Designing a minibinder for an ArsR-type protein from Rhizocola hellebori

The target is an HTH arsR-type domain-containing protein, or possibly one domain of it: MAAAKTVQPSADLSEDDAVKLAAVLRALAHPARLQILSLINAAPGAESNVSELRPFFTMSQPALSKHLAVLLDVQIVLCDKRRSWHWYRLNLPVISELVKQLPG

The starting binder has 72 residues: MKSLPEQVQELIERLERIAARPGHLRDPASLAEIDRVDDEFDELMERAGPGPEAEEGVRRFREAYLASLRPQ

In silico complex, binder last:
Amino acid sequence: MAAAKTVQPSADLSEDDAVKLAAVLRALAHPARLQILSLINAAPGAESNVSELRPFFTMSQPALSKHLAVLLDVQIVLCDKRRSWHWYRLNLPVISELVKQLPG
Amino acid sequence: MKSLPEQVQELIERLERIAARPGHLRDPASLAEIDRVDDEFDELMERAGPGPEAEEGVRRFREAYLASLRPQ
């Protein structure tokens, strides 16, 4: 009987999905990038810009901008341009999906 | 003596050599080398400071860095 048959969820990540997940996780695996995410999340309105982030780091503006660009490319953050400033915020749907893919 | 674009190019070429290794994403030594190149790029940007060449260097290096984290 069909009622005795169970539908098993996928037992593991597909190889292709594991490769994509690993690439995103490697992009996140940097202390400066993790600190950037924490600071954006703590900022008023959960958004921030380079001027507000810089005082928390000793790195130069080009180095900070590189880390933000990496986070943008893997879509962990989003960027809006408002009156000549680039404002960054967390991409919560993408982050939530990333967390769901981790075991545990 | 080396220009900023030349120094950025040398770091990109190091990333490309690491990424060309079979199975580099499964090799802790290769991943550690990528991390070191990323840190060296940050140090280079500290020395160079802001400017058009630094902005272009960030764009070029970012593309190569992300490519090195994906399989061939």
């Amino acid at each position: 009987m069909a009622a005795a048959k169970t539908v098993q969820p996928s037992a593991d990540l597909s190889e292709d999905d594991a490769v994509k997940l690993a690439a995103v996780l490697r992009a996140l695996a940097h202390p400066a990038r993790l600190q950037i995410l924490s600071l954006i999340n703590a900022a008023p309105g959960a958004e921030s810009n380079v001027s507000e982030l810089r005082p928390f780091f000793t790195m130069s503006q080009p180095a900070l901008s590189k880390h933000l660009a990496v986070l943008l490319d893997v879509q962990i953050v989003l960027c809006d341009k408002r009156r000549s400033w680039h404002w960054y915020r967390l991409n919560l749907p993408v982050i939530s999906e990333l967390v769901k893919q981790l075991p545990g | 003596m080396k220009s900023l674009p030349e120094q950025v190019q040398e770091l990109i070429e190091r990333l490309e050599r690491i990424a060309a290794r079979p199975g580099h994403l499964r090799d802790p030594a290769s991943l550690a080398e990528i991390d070191r190149v990323d840190d060296e790029f940050d140090e280079l940007m500290e020395r160079a400071g802001p400017g058009p060449e630094a902005e272009e260097g960030v764009r070029r290096f970012r593309e190569a860095y992300l490519a090195s984290l994906r399989p061939q």

The target site includes E15, V19, K20, A23, V24 and R26 in one helical stretch, loop residues M59 and S60, and a second helical stretch bearing Q61, P62, A63, S65, K66, A69, V70, D73 and V74. All structures and outcomes here are computer predictions, not measurements. Each round makes swaps in the parent sequence, the best binder so far.

True or false: with D38Q/L66H/L69E, in helices 2 and 3 of a starting binder that has no reliable pose, predicted binding weakens. True, so the swaps are dropped. The variant cannot be placed reliably either, and contacts cannot explain the decline.

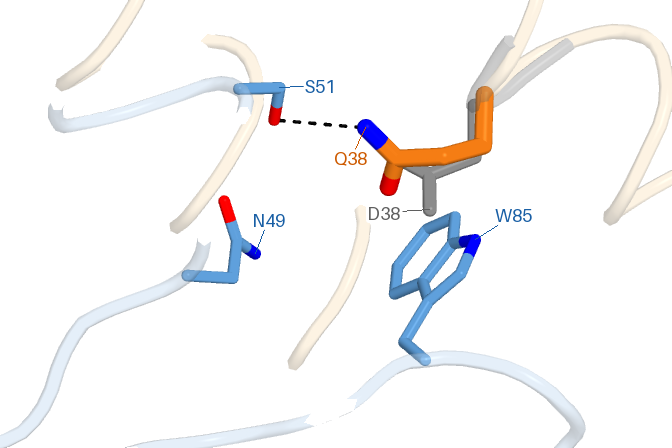
D38Q with target N49, S51 and W85, showing the old side chain in gray, the new one in orange and target residues in blue. Each close-up shows one of several predicted models, with close polar atoms joined by dashes; a bond that most other predictions lack is treated as absent in the text.

Does P71F, at a loop proline near the binder's C terminus with no established contacts, improve predicted binding? No, it worsens it, and the parent sequence stands. The pose remains uncertain, so there is no telling what the new ring meets.

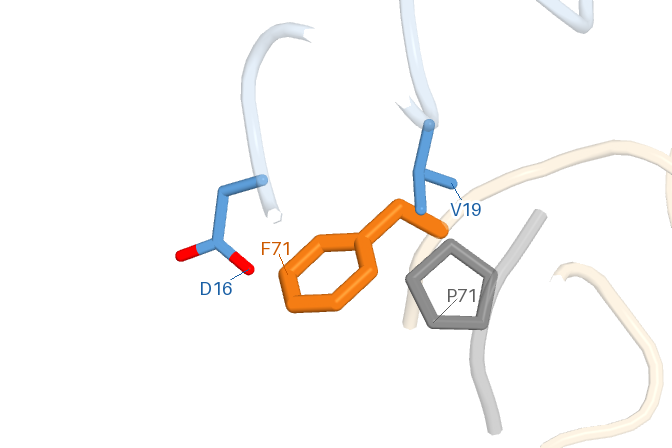
P71F with target D16 and V19.

How is predicted binding affected by R62N, which removes a positive charge with no known partner from helix 3? Hardly at all, and the swap is not kept. With neither version convincingly docked, this says little about what the position needs.

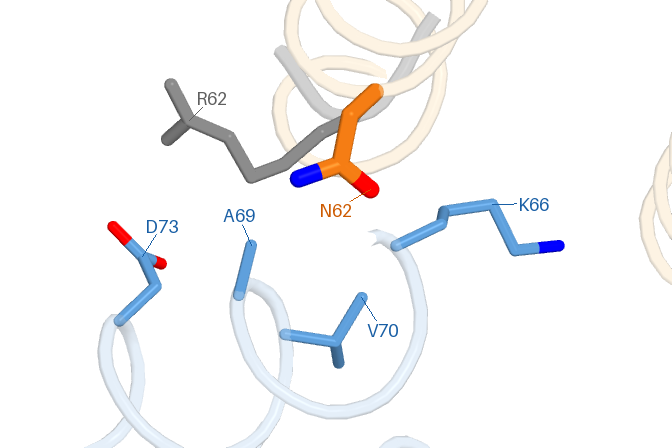
R62N with target K66, A69, V70 and D73.

Should F41D/G49L/R62K, in helix 2, the following loop and helix 3 of this still unplaced binder, be expected to change binding? Yes, the prediction improves, and this becomes the parent sequence. A defined pose appears, with D41 forming a salt bridge to target K66. Binder K62 lies against target A69, V70 and D73, pairing with the charge of D73, while L49 makes no lasting contact. Charge matching plausibly helps, but this round cannot credit any one swap.

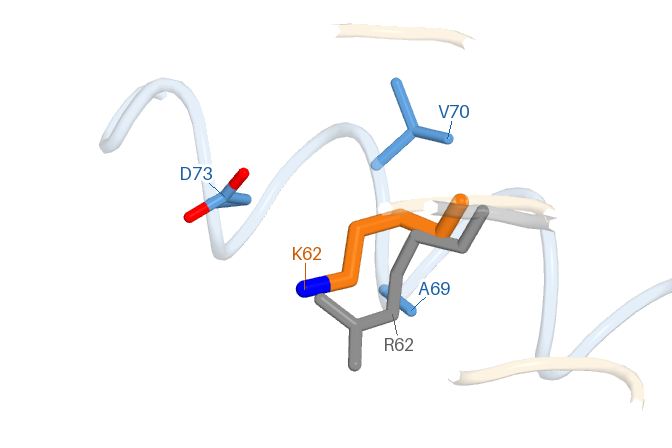
R62K with target A69, V70 and D73.

What, is the predicted effect of K62R, replacing the lysine that meets target A69, V70 and D73? Positive. The gain is large, and arginine is carried forward. It keeps the V70 contact and D73 salt bridge, despite lying near the positive target K66. Elsewhere, binder D35 gains packing with target R26, as do D41 and D42 with target K66, while the links from D38 to target R33, D42 to target H67 and M45 to target A63 disappear. Arginine's longer reach and broad charged tip may seat the whole binder better.

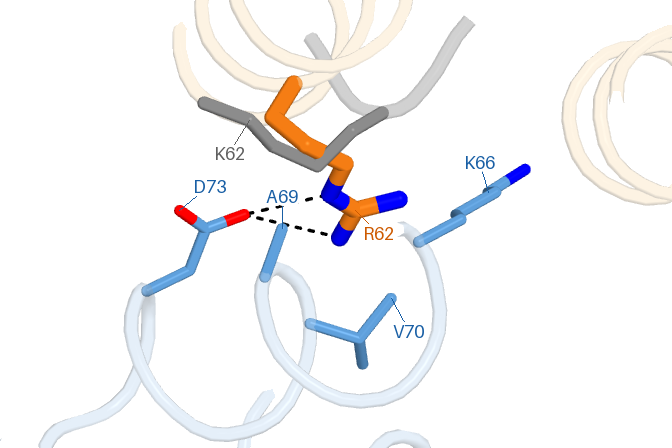
K62R with target K66, A69, V70 and D73.

Binder R62 pairs with target D73, Y65 in helix 3 hydrogen bonds to target R26, and P71 grazes target D16. True or false: R62K/Y65E/P71V lowers predicted binding. True, and sharply, so the swaps are discarded. No reliable pose remains. Lysine has already fared worse than arginine, but that design still docked, so the other swaps probably add to the damage.

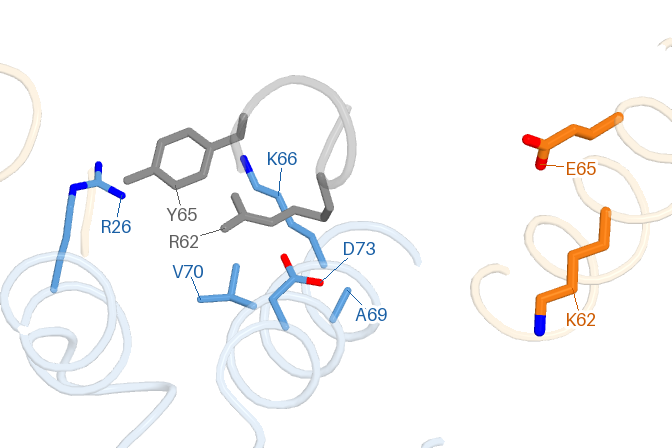
R62K/Y65E with target R26, K66, V70 and D73.

Does P71F improve predicted binding in the present parent sequence, where the loop proline only brushes target D16? Yes, and it is kept. F71 nestles against target K20, A23, V24 and V74, a largely nonpolar patch that suits an aromatic ring. The same swap hurt the starting binder, which suggests that the ring helps only once the rest of the interface positions it.

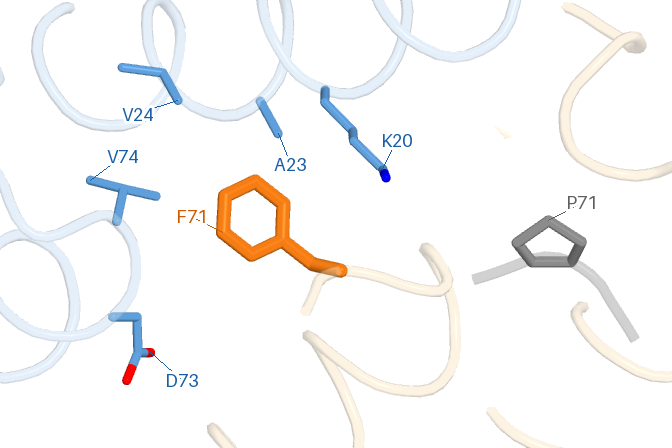
P71F with target K20, A23, V24 and V74.

How does predicted binding respond to R62Y, at the helix 3 arginine touching target V70 and D73? It falls steeply, and arginine stays. The variant has no dependable pose. Tyrosine offers packing surface but no positive charge for target D73, and its rigid ring may fit poorly.

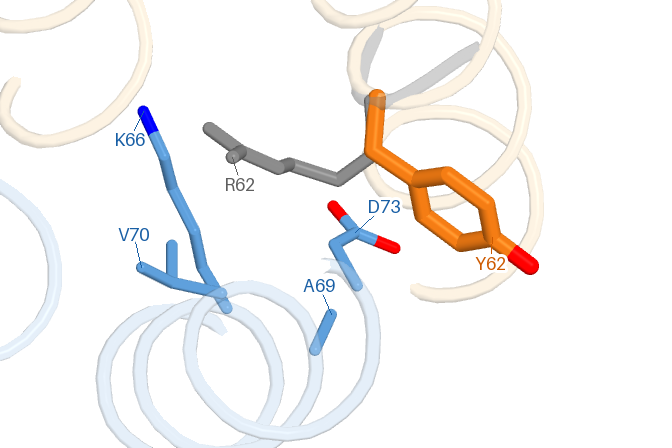
R62Y with target K66, A69, V70 and D73.

Should L25Y, at a binder loop leucine resting on target V19, be expected to leave binding intact? No, the prediction worsens, and leucine is retained. Tyrosine lies against target E15 instead. Target R26 also loses its packing and backbone hydrogen bond with binder D35 and its salt bridge with D38, so the larger ring may shift helix 2.

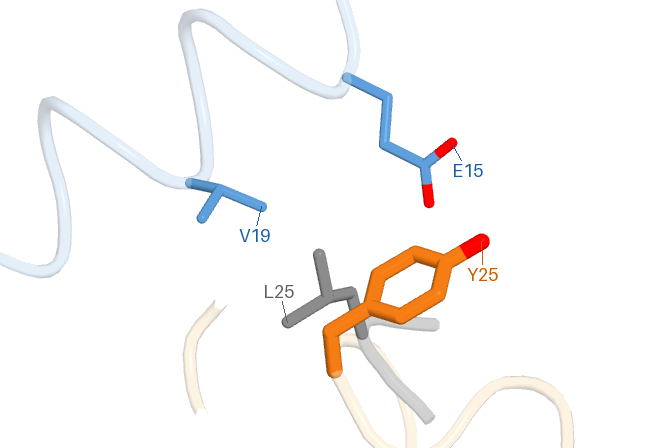
L25Y with target E15 and V19.

What is the predicted effect of D41F, which restores the original helix 2 residue in place of an aspartate paired with target K66? Negative. The loss is large, the pose becomes uncertain, and D41 stays. This reversal isolates one of the earlier combined swaps and supports the idea that a negative charge beside target K66 helps anchor the binder.

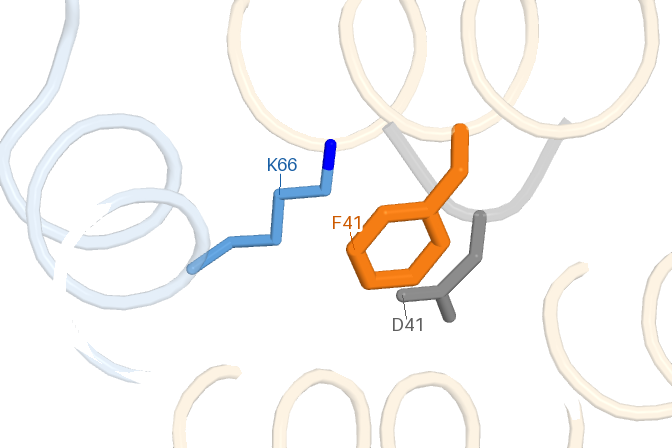
D41F with target K66.

In helix 2, E46 touches target M59 and A63 and hydrogen bonds with target S60. Binder loop residue P50 rests on target Q61 and P62, while Y65 now only skims target R26. True or false: E46I/P50S/Y65L weakens predicted binding. True, by a wide margin, and none is kept. The binder loses its defined placement. Isoleucine cannot make glutamate's side-chain hydrogen bond, and serine may loosen the loop, but their effects cannot be separated from each other or from Y65L.

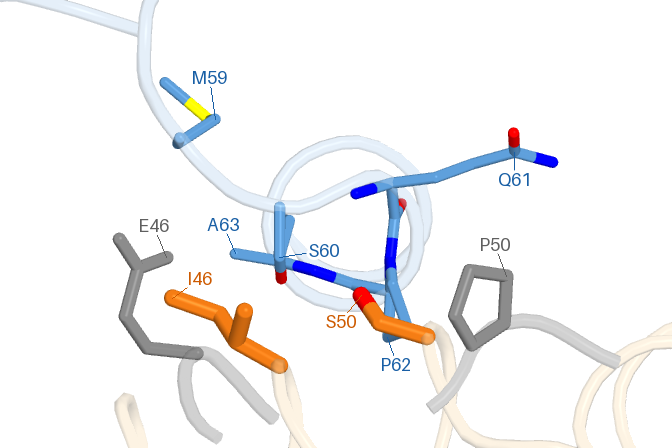
E46I/P50S with target M59, S60, Q61, P62 and A63.

Binder D42 in helix 2 forms a salt bridge with target K66, V58 in helix 3 leans on the same lysine, and E46 holds target S60. Does D42E/E46Q/V58P improve predicted binding? No, it is far worse, and the parent sequence is unchanged. No trustworthy pose emerges. Proline inside a helix is a natural suspect, though lengthening one acid or neutralizing the other could also be responsible.

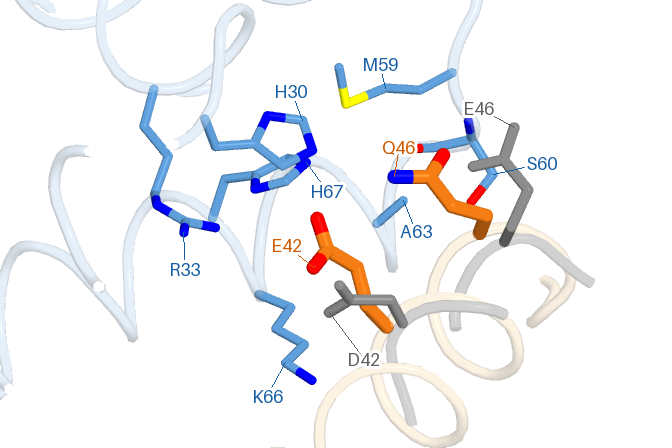
D42E/E46Q with target M59, S60, A63, K66 and H67.

How is predicted binding affected by E46D alone, which shortens the acid that meets target M59, S60 and A63? Very negatively, so glutamate remains. The variant cannot be placed with confidence even though its charge is the same. Reach probably matters: aspartate is one carbon shorter and may fall short of the backbone of target S60.

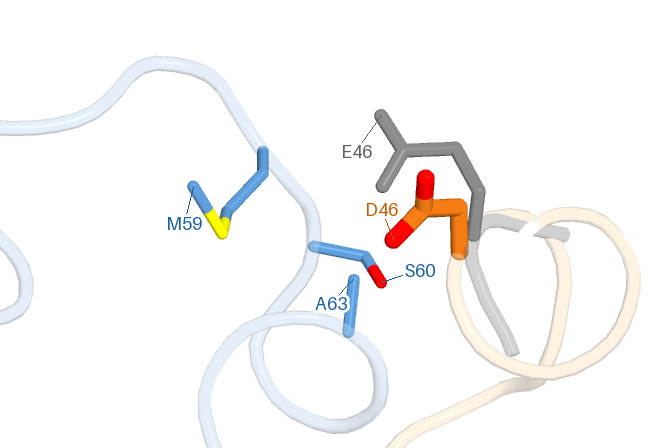
E46D with target M59, S60 and A63.

M45 in helix 2 makes a backbone hydrogen bond with target S60 and lies against target P62 and K66. In helix 3, F61 grazes target K66 and R62 pairs with target D73. Should M45F/F61V/R62H be expected to change binding? Yes, the prediction is much worse, and the set is rejected. The pose is no longer defined. Histidine is short and mostly neutral, a poor substitute in a salt bridge, but the other swaps may also disturb packing.

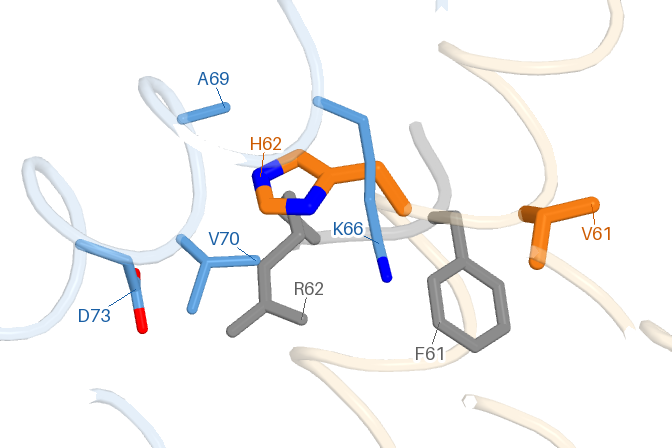
F61V/R62H with target K66, A69, V70 and D73.

Which word describes the predicted effect of L49G, returning to glycine a loop leucine that scarcely reaches target P62? Negative. The drop is large, no credible pose survives, and leucine stays. So faint a contact does not explain this. Glycine may make the loop too flexible to hold neighboring residues against the target.

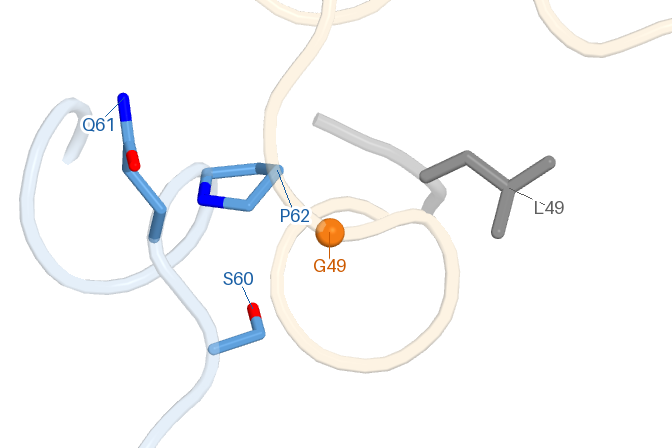
L49G with target S60, Q61 and P62.

True or false: A48Y, at a loop alanine sitting against target P62, reduces predicted binding. True, greatly, and alanine is retained. The variant has no settled pose, perhaps because a space that suits a methyl group cannot hold a tyrosine ring.

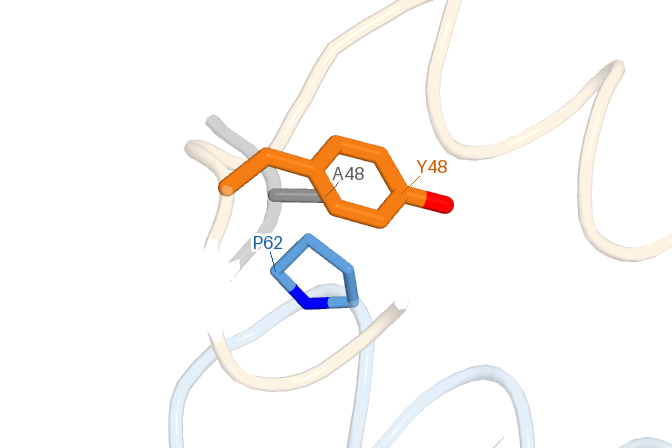
A48Y with target P62.

With F71 in place, does R62K alone improve predicted binding, at the arginine contacting target V70 and D73? No, it is far worse, and R62 stays. Lysine allowed a defined pose earlier but gives none here. Both direct comparisons favor arginine, suggesting that its shape and hydrogen bonding matter beyond its charge.

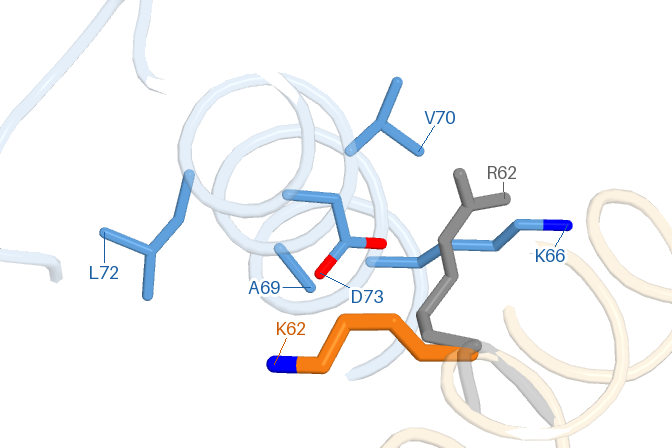
R62K with target K66, A69, V70, L72 and D73.

How does E55R, at a helix 3 glutamate hydrogen bonded to target S65, affect predicted binding? Very unfavorably, and the swap is dropped. Docking becomes unreliable. Arginine replaces a hydrogen bond acceptor with a bulkier donor, and its charge may be unwelcome near target K66.

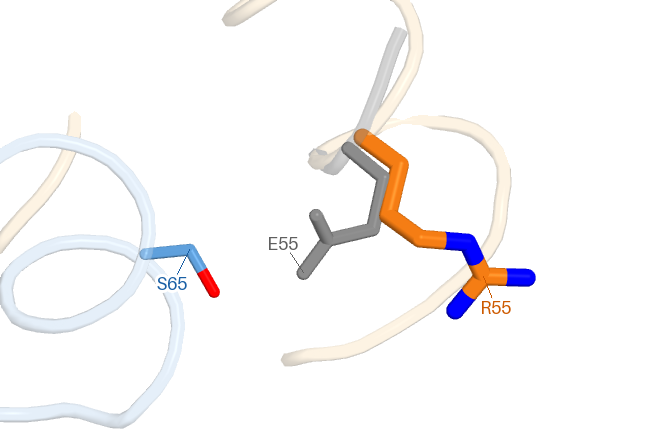
E55R with target S65.

The best design carries F41D/G49L/P71F, has a confidently modelled interface, and is predicted to bind far better than the start: MKSLPEQVQELIERLERIAARPGHLRDPASLAEIDRVDDEDDELMERALPGPEAEEGVRRFREAYLASLRFQ

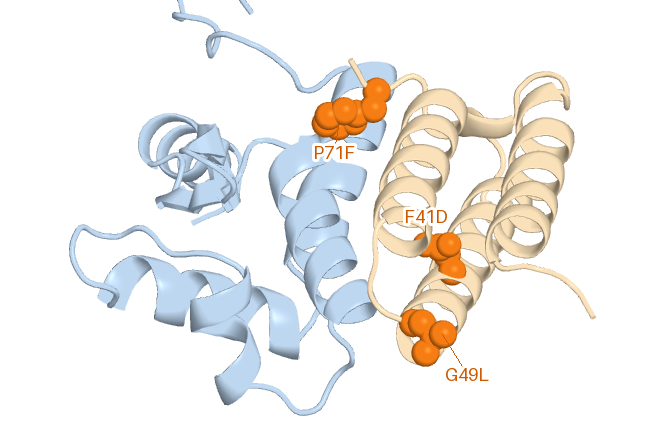
The final complex, with the target pale blue, the binder pale orange and the side chains that differ from the start as orange spheres.

The predictions favor a binder whose helix 2 presents acids to the target's positive residues: D35, D38 and D39 toward target R26, and D38, D41 and D42 toward target K66. Of these, only D41 is tested alone. Binder position 46 calls for glutamate's full reach to the target's S60 loop, and position 55 does better with glutamate than arginine beside target S65. At binder position 62, arginine is the preferred partner for target V70 and D73.

Around these polar contacts, the predictions favor nonpolar side chains of suitable size. Once the binder is docked, F71 suits the patch formed by target K20, A23, V24 and V74, and L25 suits target V19. Near target P62, the binder loop does best with a small A48 and with L49, although that leucine makes little contact.

The swaps predicted to be worth avoiding are tyrosine at binder position 25, 48 or 62, phenylalanine at 41, glycine at 49 and charge reversal at 55. Even E46D and R62K, which preserve charge, carry large predicted losses, so this target appears to need the length and shape of a side chain matched as closely as its charge.